Side-chain requirements of a minibinder against ribosomal protein bL25

A histidine on a β-strand, with hydrophobic and charged residues nearby, marked the binding site on the target, large ribosomal subunit protein bL25 from Clostridium. The binder was a 78-residue miniprotein that met this surface with two helices. Every complex described here was modelled, and every binding outcome was a prediction drawn from those models rather than a measurement.

Target sequence (possibly one domain of the protein): MEELELHKRNKNTVHEARKERKSGKIPGIIYGKNINNLMFEIGELELNKKISSTGEHGVLEVELGSEKHSTLIREVQRNPVNHKIIHIDLEEIPKNQAIQTDVPILFMGEDFVSRKGGVVQKERTNVKVQCKYEYIPKHIDVDVSKLEIGDSYRVADIELSQEITFIDDLNTLIAFVTCNNKLSDNPIDAITEPENTGDNGE

Starting binder: ENLQELFILYDILDDNADKIDMDEIYEKYDDVLYAYANVIIILRYDDDPEKLKKNKKEFKKKLPEAMKLLEEAYKKIQ

Structure prediction before any mutation:
């Protein structure tokens, strides 16, 4: 269990934190029903390492003062030029309560569809679920290898443990398979068939 | 002003903290963060339109004050 140490920010402590600043500190806010302190700083290197392993929508175990909190990353703000994290929002997760979060989709088996002359049209890249934070998967595996041209994959088709409940409508389209007009070596058909690619696709 | 612009400007100034007196900058920045957090808490937990309106007004007042101070400080190091 790796916990991130958060350092309180308030008007009385800002001067002292500045005197000892040697590496980047990233400011943030933590909010929740039982949180007494709203503002914190955290080391840039620690945060980047943790986000690399858990993703920008993951759960962080943090320590603020002498109190430990399970938090959900709600927002990561980055400098648009250098992509450095410049602010982070954390929401406290009440213990033993289910939370709602977006889980990324990992599509598997697309090469099998391509061999059959199909193209996978991806309508969603994440699925919103509800579960206790300890059961949140890093991603949802969506295996499209057995889909035929004209088949759809919907939220209802996902196989997940009983501890996880889908928030998205079960009829929500995740992916579908279309005919690849490129069965011949003619590359220009992509322009003439915009309806086959979907607006939210790659 | 835009809160993201404040975050970016603060990051630049904090990286150059050895060149300027950051005490007032930290104070004004923290004032904005406090106001922002109050708006977030009301939106997520309280759902009181009058309380939200009051705290949004406070946030909108504090953000330009902080931006002006930080922009002036940025010009002094450039």
């Amino acid at each position: 269990m790796e916990e991130l140490e958060l350092h309180k920010r308030n008007k009385n402590t800002v001067h002292e934190a500045r005197k000892e600043r040697k590496s980047g500190k990233i400011p943030g806010i933590i909010y929740g029903k039982n949180i007494n302190n709203l503002m914190f700083e955290i080391g840039e290197l620690e945060l980047n390492k943790k986000i690399s392993s858990t993703g920008e929508h993951g759960v962080l175990e943090v320590e603020l003062g002498s109190e430990k909190h399970s938090t959900l990353i709600r927002e990561v703000q980055r400098n648009p030029v250098n992509h450095k994290i410049i602010h982070i929002d954390l929401e406290e997760i009440p213990k033993n309560q289910a939370i709602q979060t977006d889980v990324p989709i990992l599509f598997m088996g697309e090469d099998f569809v391509s061999r059959k002359g199909g193209v996978v049209q991806k309508e969603r890249t994440n699925v919103k679920v509800q579960c206790k934070y300890e059961y949140i998967p890093k991603h949802i595996d969506v295996d499209v290898s057995k889909l035929e041209i004209g088949d759809s994959y919907r939220v209802a088709d996902i196989e997940l443990s009983q501890e996880i409940t889908f928030i998205d409508d079960l009829n929500t389209l995740i992916a579908f398979v279309t005919c690849n007009n490129k069965l011949s070596d003619n590359p220009i058909d992509a322009i003439t068939e915009p309806e086959n690619t979907g607006d939210n696709g790659e | 002003e835009n809160l993201q612009e404040l975050f970016i400007l603060y990051d630049i100034l904090d990286d150059n903290a050895d060149k300027i007196d950051m005490d007032e900058i930290y104070e004004k920045y923290d004032d904005v963060l406090y106001a922002y957090a109050n708006v977030i808490i009301i939106l997520r937990y309280d759902d009181d339109p009058e309380k939200l309106k009051k705290n949004k007004k406070e946030f909108k007042k504090k953000l330009p004050e902080a931006m002006k101070l930080l922009e002036e400080a940025y010009k002094k190091i450039q």

Each trial mutated the working design, the best binder up to that point, and was compared with it.

The first trial, p.Asp14Glu, lengthened an acid in helix 1 that formed a salt bridge with target Arg21. The variant's predicted affinity fell below that of the working design. No reliable pose emerged. Since the charge was conserved, side-chain length may have mattered.

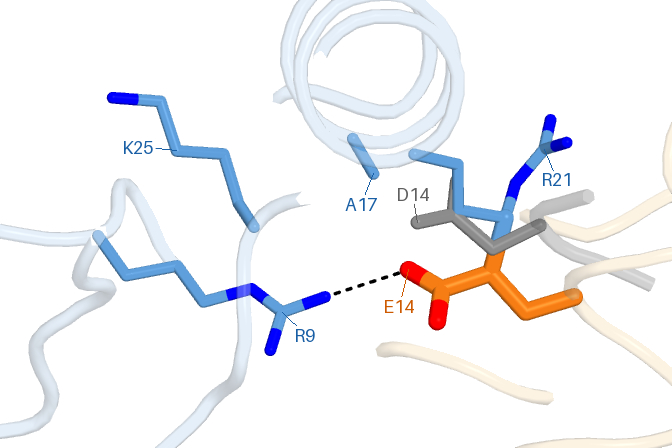
The p.Asp14Glu site beside target Arg9 and Arg21, with the old side chain gray, the new one orange and target residues blue. In every panel, a dashed line is a polar contact in that particular model; the discussion ignores those that don't recur across predictions.

In helix 2, p.Tyr36Phe removed the hydroxyl from a residue that lay against target Ile29 and hydrogen-bonded to target Asp89. With this change, the binder was expected to grip more loosely. Its placement was uncertain, but phenylalanine cannot donate that bond, suggesting that the target's acid needed a polar partner.

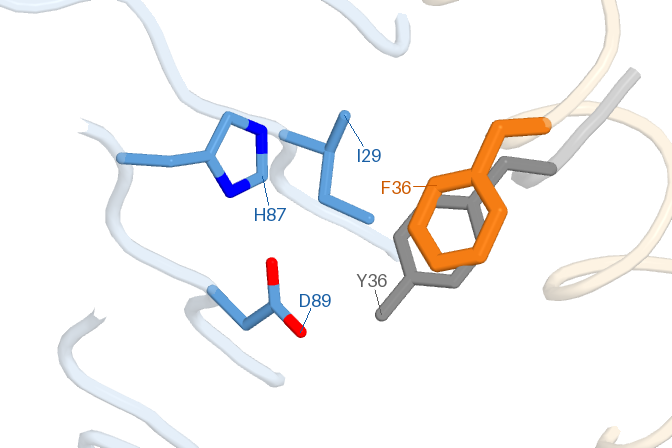
The p.Tyr36Phe site with target Ile29, His87 and Asp89.

The mutation p.Asp14Trp replaced the partner of target Arg21 with a large aromatic. The model expected binding to fall and gave no dependable arrangement. As with glutamate, a larger side chain may have fitted poorly.

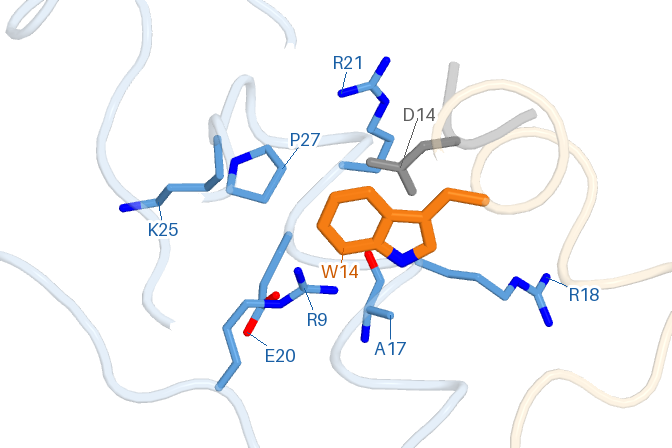
The p.Asp14Trp site with target Arg18, Arg21 and Pro27.

Next came p.Tyr10Phe + p.Arg44Met. Binder Tyr10 hydrogen-bonded to target Arg9 and touched Pro27, while binder Arg44 rested on target Tyr31 and paired with Glu91, close to the like-charged Arg74. The variant was predicted to bind worse. Its pose was unresolved, and either lost polar group could have been responsible.

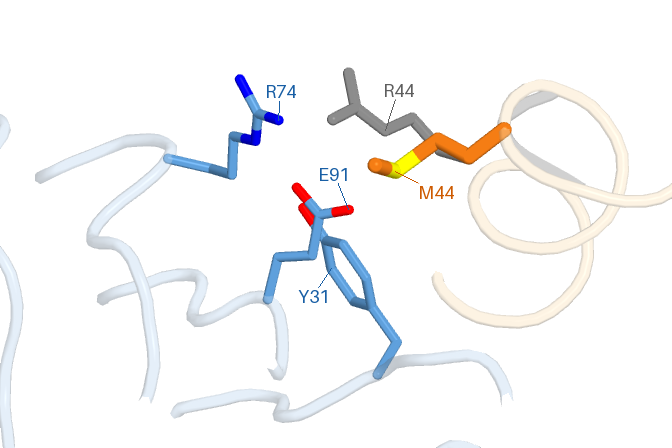
The p.Arg44Met site with target Tyr31, Arg74 and Glu91.

Early in helix 1, p.Gln4Phe replaced a glutamine that only grazed target Gln77, Arg78, Pro80 and Ile86. Predicted affinity rose far above that of the working design, and the mutation was carried forward. The ring settled against target Gln77, Arg78 and Pro80, while binder Ile8 lost touch with that proline. Aromatic rings pack well on proline, and this one probably covered an underused surface.

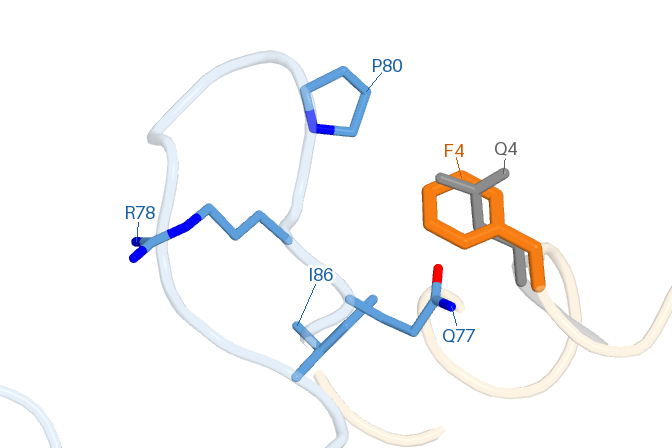
The p.Gln4Phe site with target Gln77, Arg78, Pro80 and Ile86.

The pair p.Phe7Leu + p.Leu33Tyr altered both helices. Binder Phe7 lay on target Gln77, Ile86 and His87, and binder Leu33 on target Met39. Once both changes were made, the modelled grip was far looser. No trustworthy pose remained to distinguish a missing ring at position 7 from crowding at 33.

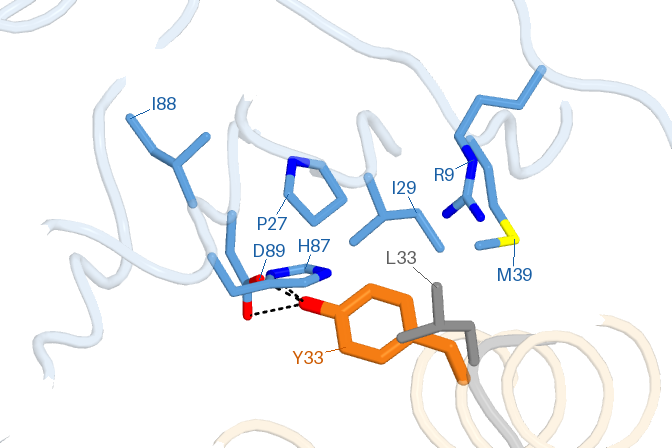
The p.Leu33Tyr site with target Ile29, Met39 and His87.

In p.Phe7His + p.Arg44Tyr, the ring on target Gln77, Ile86 and His87 was exchanged along with the partner of target Glu91. Binding was expected to fall sharply. Binder His7 kept the same neighbours, but Tyr44 made no lasting contact, and binder Tyr36 lost its bond to target Asp89. Weaker anchoring of helix 2 was a plausible cause, although neither mutation was isolated.

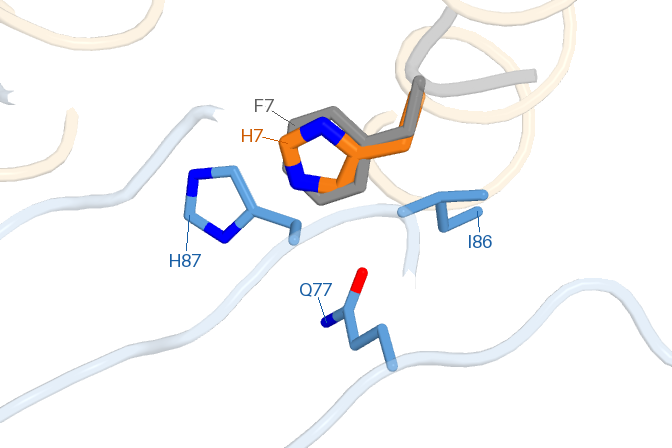
The p.Phe7His site with target Gln77, Ile86 and His87.

The mutation p.Asp30Tyr removed a helix 2 acid that bridged to target Arg9 and touched Met39. The variant was predicted to bind far worse. Tyrosine lay against target Lys11 and Met39, and the pose shifted, separating binder Tyr10 from target Arg9 and Pro27 and breaking the bridge from binder Asp11 to target Lys84. The small acid had probably helped hold both helices in place.

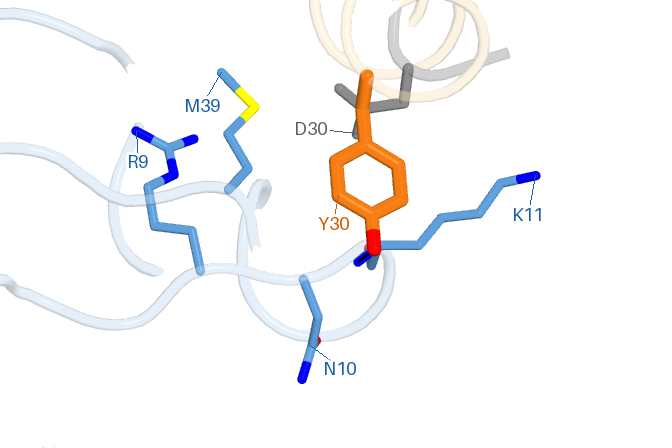
The p.Asp30Tyr site with target Arg9, Lys11 and Met39.

The trial of p.Phe7Tyr + p.Tyr36Lys changed the ring beside target His87 and the tyrosine that touched target Ile29 and bonded to Asp89. Predicted affinity rose, and this variant became the working design. Binder Tyr7 preserved the earlier packing, Lys36 formed salt bridges with target Glu75 and Asp89, and binder Tyr29 and Leu33 gained contact with target His87. A cation suited those acids, consistent with the poorer showing of phenylalanine at 36, but the credit belonged to the pair.

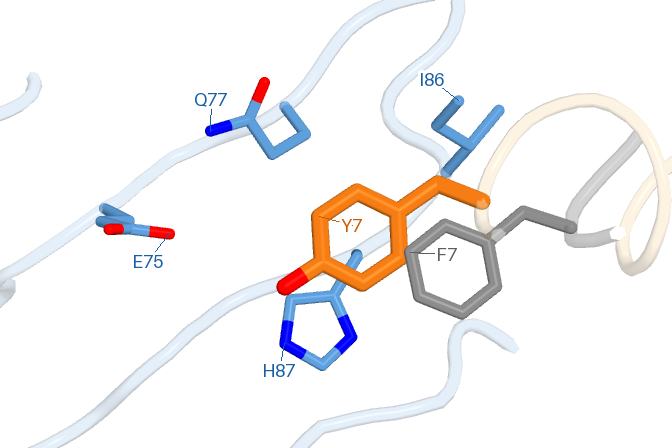
The p.Phe7Tyr site with target Glu75, Gln77, Ile86 and His87.

In p.Asp30Tyr + p.Ala37Leu, the partner of target Arg9 was replaced together with an alanine facing target Ile29, Tyr31 and Asn37. The binder was expected to hold on far more loosely. Leu37 reached target Leu38 and left Ile29, Tyr30 touched only target Met39, and binder Tyr10 again lost its contacts. This resemblance to the earlier tyrosine variant implicated position 30.

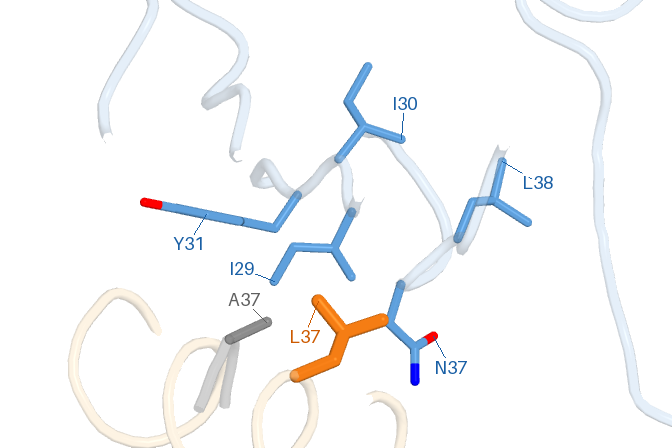
The p.Ala37Leu site with target Ile29, Tyr31, Asn37 and Leu38.

The pair p.Asp21Asn + p.Ile41Lys changed a loop residue with no stable target contact and an isoleucine resting on target Tyr31 and Gly32. The model expected binding to hold, and the working design was retained. Lys41 stayed on Tyr31 and hydrogen-bonded to the target backbone at Gly32 and Ile35. The cost of taking its charge out of water may have offset those bonds.

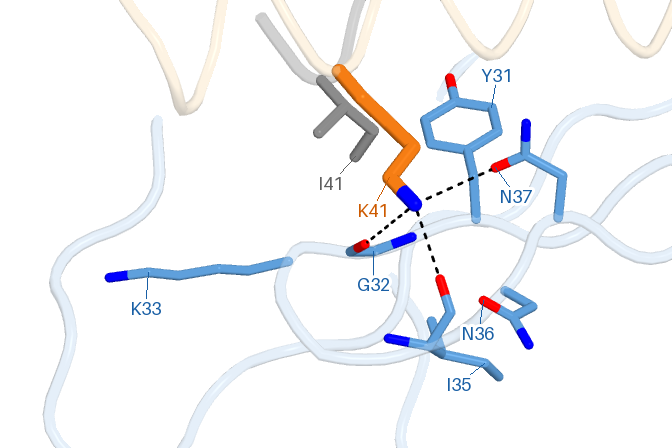
The p.Ile41Lys site with target Tyr31, Gly32 and Ile35.

Alone, p.Ala37Leu enlarged the side chain facing target Ile29, Tyr31 and Asn37. The variant was predicted to bind about equally and was not adopted. Leucine added target Leu38 to those contacts, but binder Tyr29 lost target Met39 and its bond to His87, perhaps cancelling the gain. This further implicated Tyr30 in the earlier double mutant.

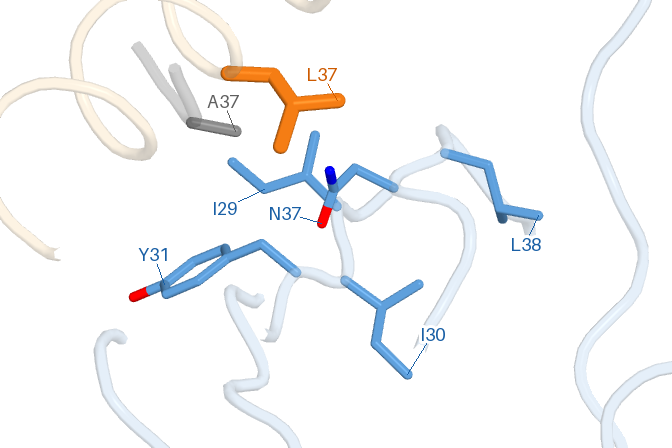
The p.Ala37Leu site with target Ile29, Tyr31, Asn37 and Leu38.

The mutation p.Leu33Met altered a residue now seated among target Ile29, Met39 and His87. Predicted affinity stayed level, and leucine was kept. Methionine gave up Ile29 but held the other contacts, suggesting that a similarly sized hydrophobic chain could serve.

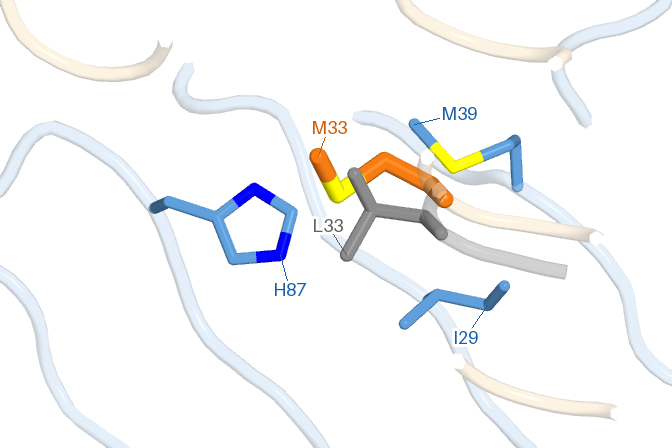
The p.Leu33Met site with target Ile29, Met39 and His87.

With p.Asp31Asn, a helix 2 residue lacking any persistent target contact lost its charge. The modelled grip was about as tight as before, and the mutation was dropped. Asparagine was equally uninvolved. Binder Asp15 lost its bridge to target Lys84 at no evident cost.

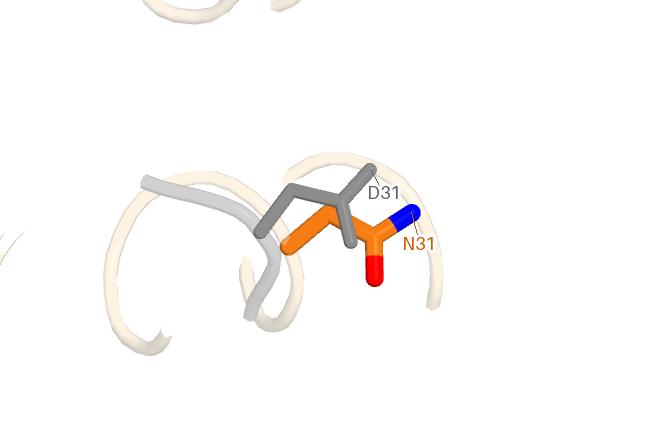
The p.Asp31Asn site, with no target residue close enough to be drawn.

The pair p.Glu27Asp + p.Arg44Asp shortened a residue touching target Lys11 and reversed the charge that lay against target Arg74 and paired with Glu91. Binding was expected to fall steeply. Asp27 still touched Lys11, while Asp44 bridged to Arg74 but sat near the like-charged Glu91. Losing arginine's reach and packing was the likelier cause, though it was not tested alone.

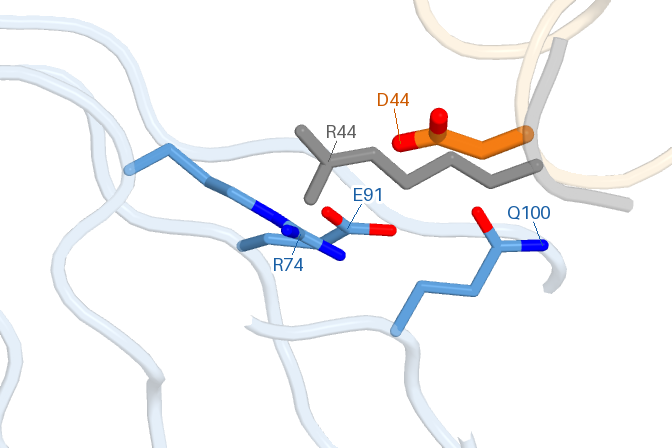
The p.Arg44Asp site with target Arg74 and Glu91.

The mutation p.Leu33Glu put an acid in place of the leucine among target Ile29, Met39 and His87. The variant was predicted to bind far worse and could not be placed with confidence. Given the tolerance of methionine, burying a charge on this largely nonpolar patch was probably the obstacle.

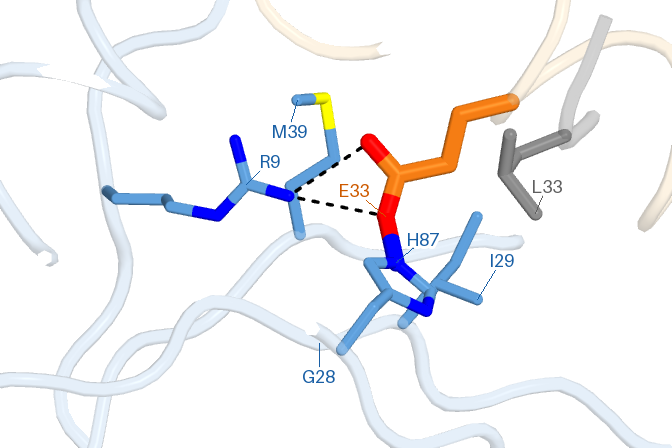
The p.Leu33Glu site with target Ile29, Met39 and His87.

In p.Glu27Tyr + p.Leu43Thr, the residue touching target Lys11 changed along with a leucine that had no regular target contact. Predicted affinity remained level, and the working design stood. Tyr27 also lay against Lys11 and Thr43 stayed clear, suggesting that neither position was demanding.

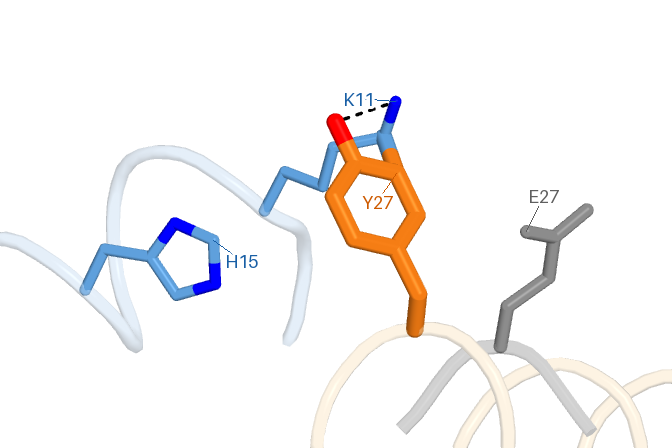
The p.Glu27Tyr site with target Lys11 and His15.

The best design overall carried p.Gln4Phe + p.Phe7Tyr + p.Tyr36Lys. It had a confidently modelled interface and was predicted to bind far better than the starting binder.

Final binder: ENLFELYILYDILDDNADKIDMDEIYEKYDDVLYAKANVIIILRYDDDPEKLKKNKKEFKKKLPEAMKLLEEAYKKIQ

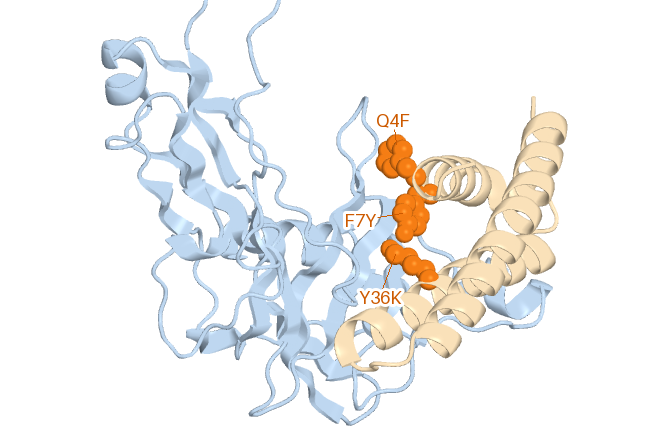
The final complex, with the target pale blue, the binder pale orange and the side chains that differ from the start as orange spheres.

On helix 1, the predictions favored phenylalanine at position 4 against target Pro80, and phenylalanine or tyrosine at 7 over target Gln77, Ile86 and His87. The best design also retained Tyr10 beside target Arg9 and Pro27, and Asp11 opposite target Lys84. Aspartate was preferred to larger residues at 14, although its bridge to target Arg21 was absent from the final model, leaving the reason uncertain.

On helix 2, they favored aspartate at 30 for target Arg9, leucine or methionine at 33 against target Met39 and His87, and a polar donor at 36 for target Asp89, with lysine, tested only alongside Tyr7, also reaching Glu75. Arginine at 44, paired with target Glu91, appeared worth keeping, though its replacements all came with another mutation. Positions 21, 27, 31, 37, 41 and 43 accepted certain changes without predicted gain. The clearest things to avoid were a bulky ring at 30, an acid at 33 and a purely nonpolar ring at 36.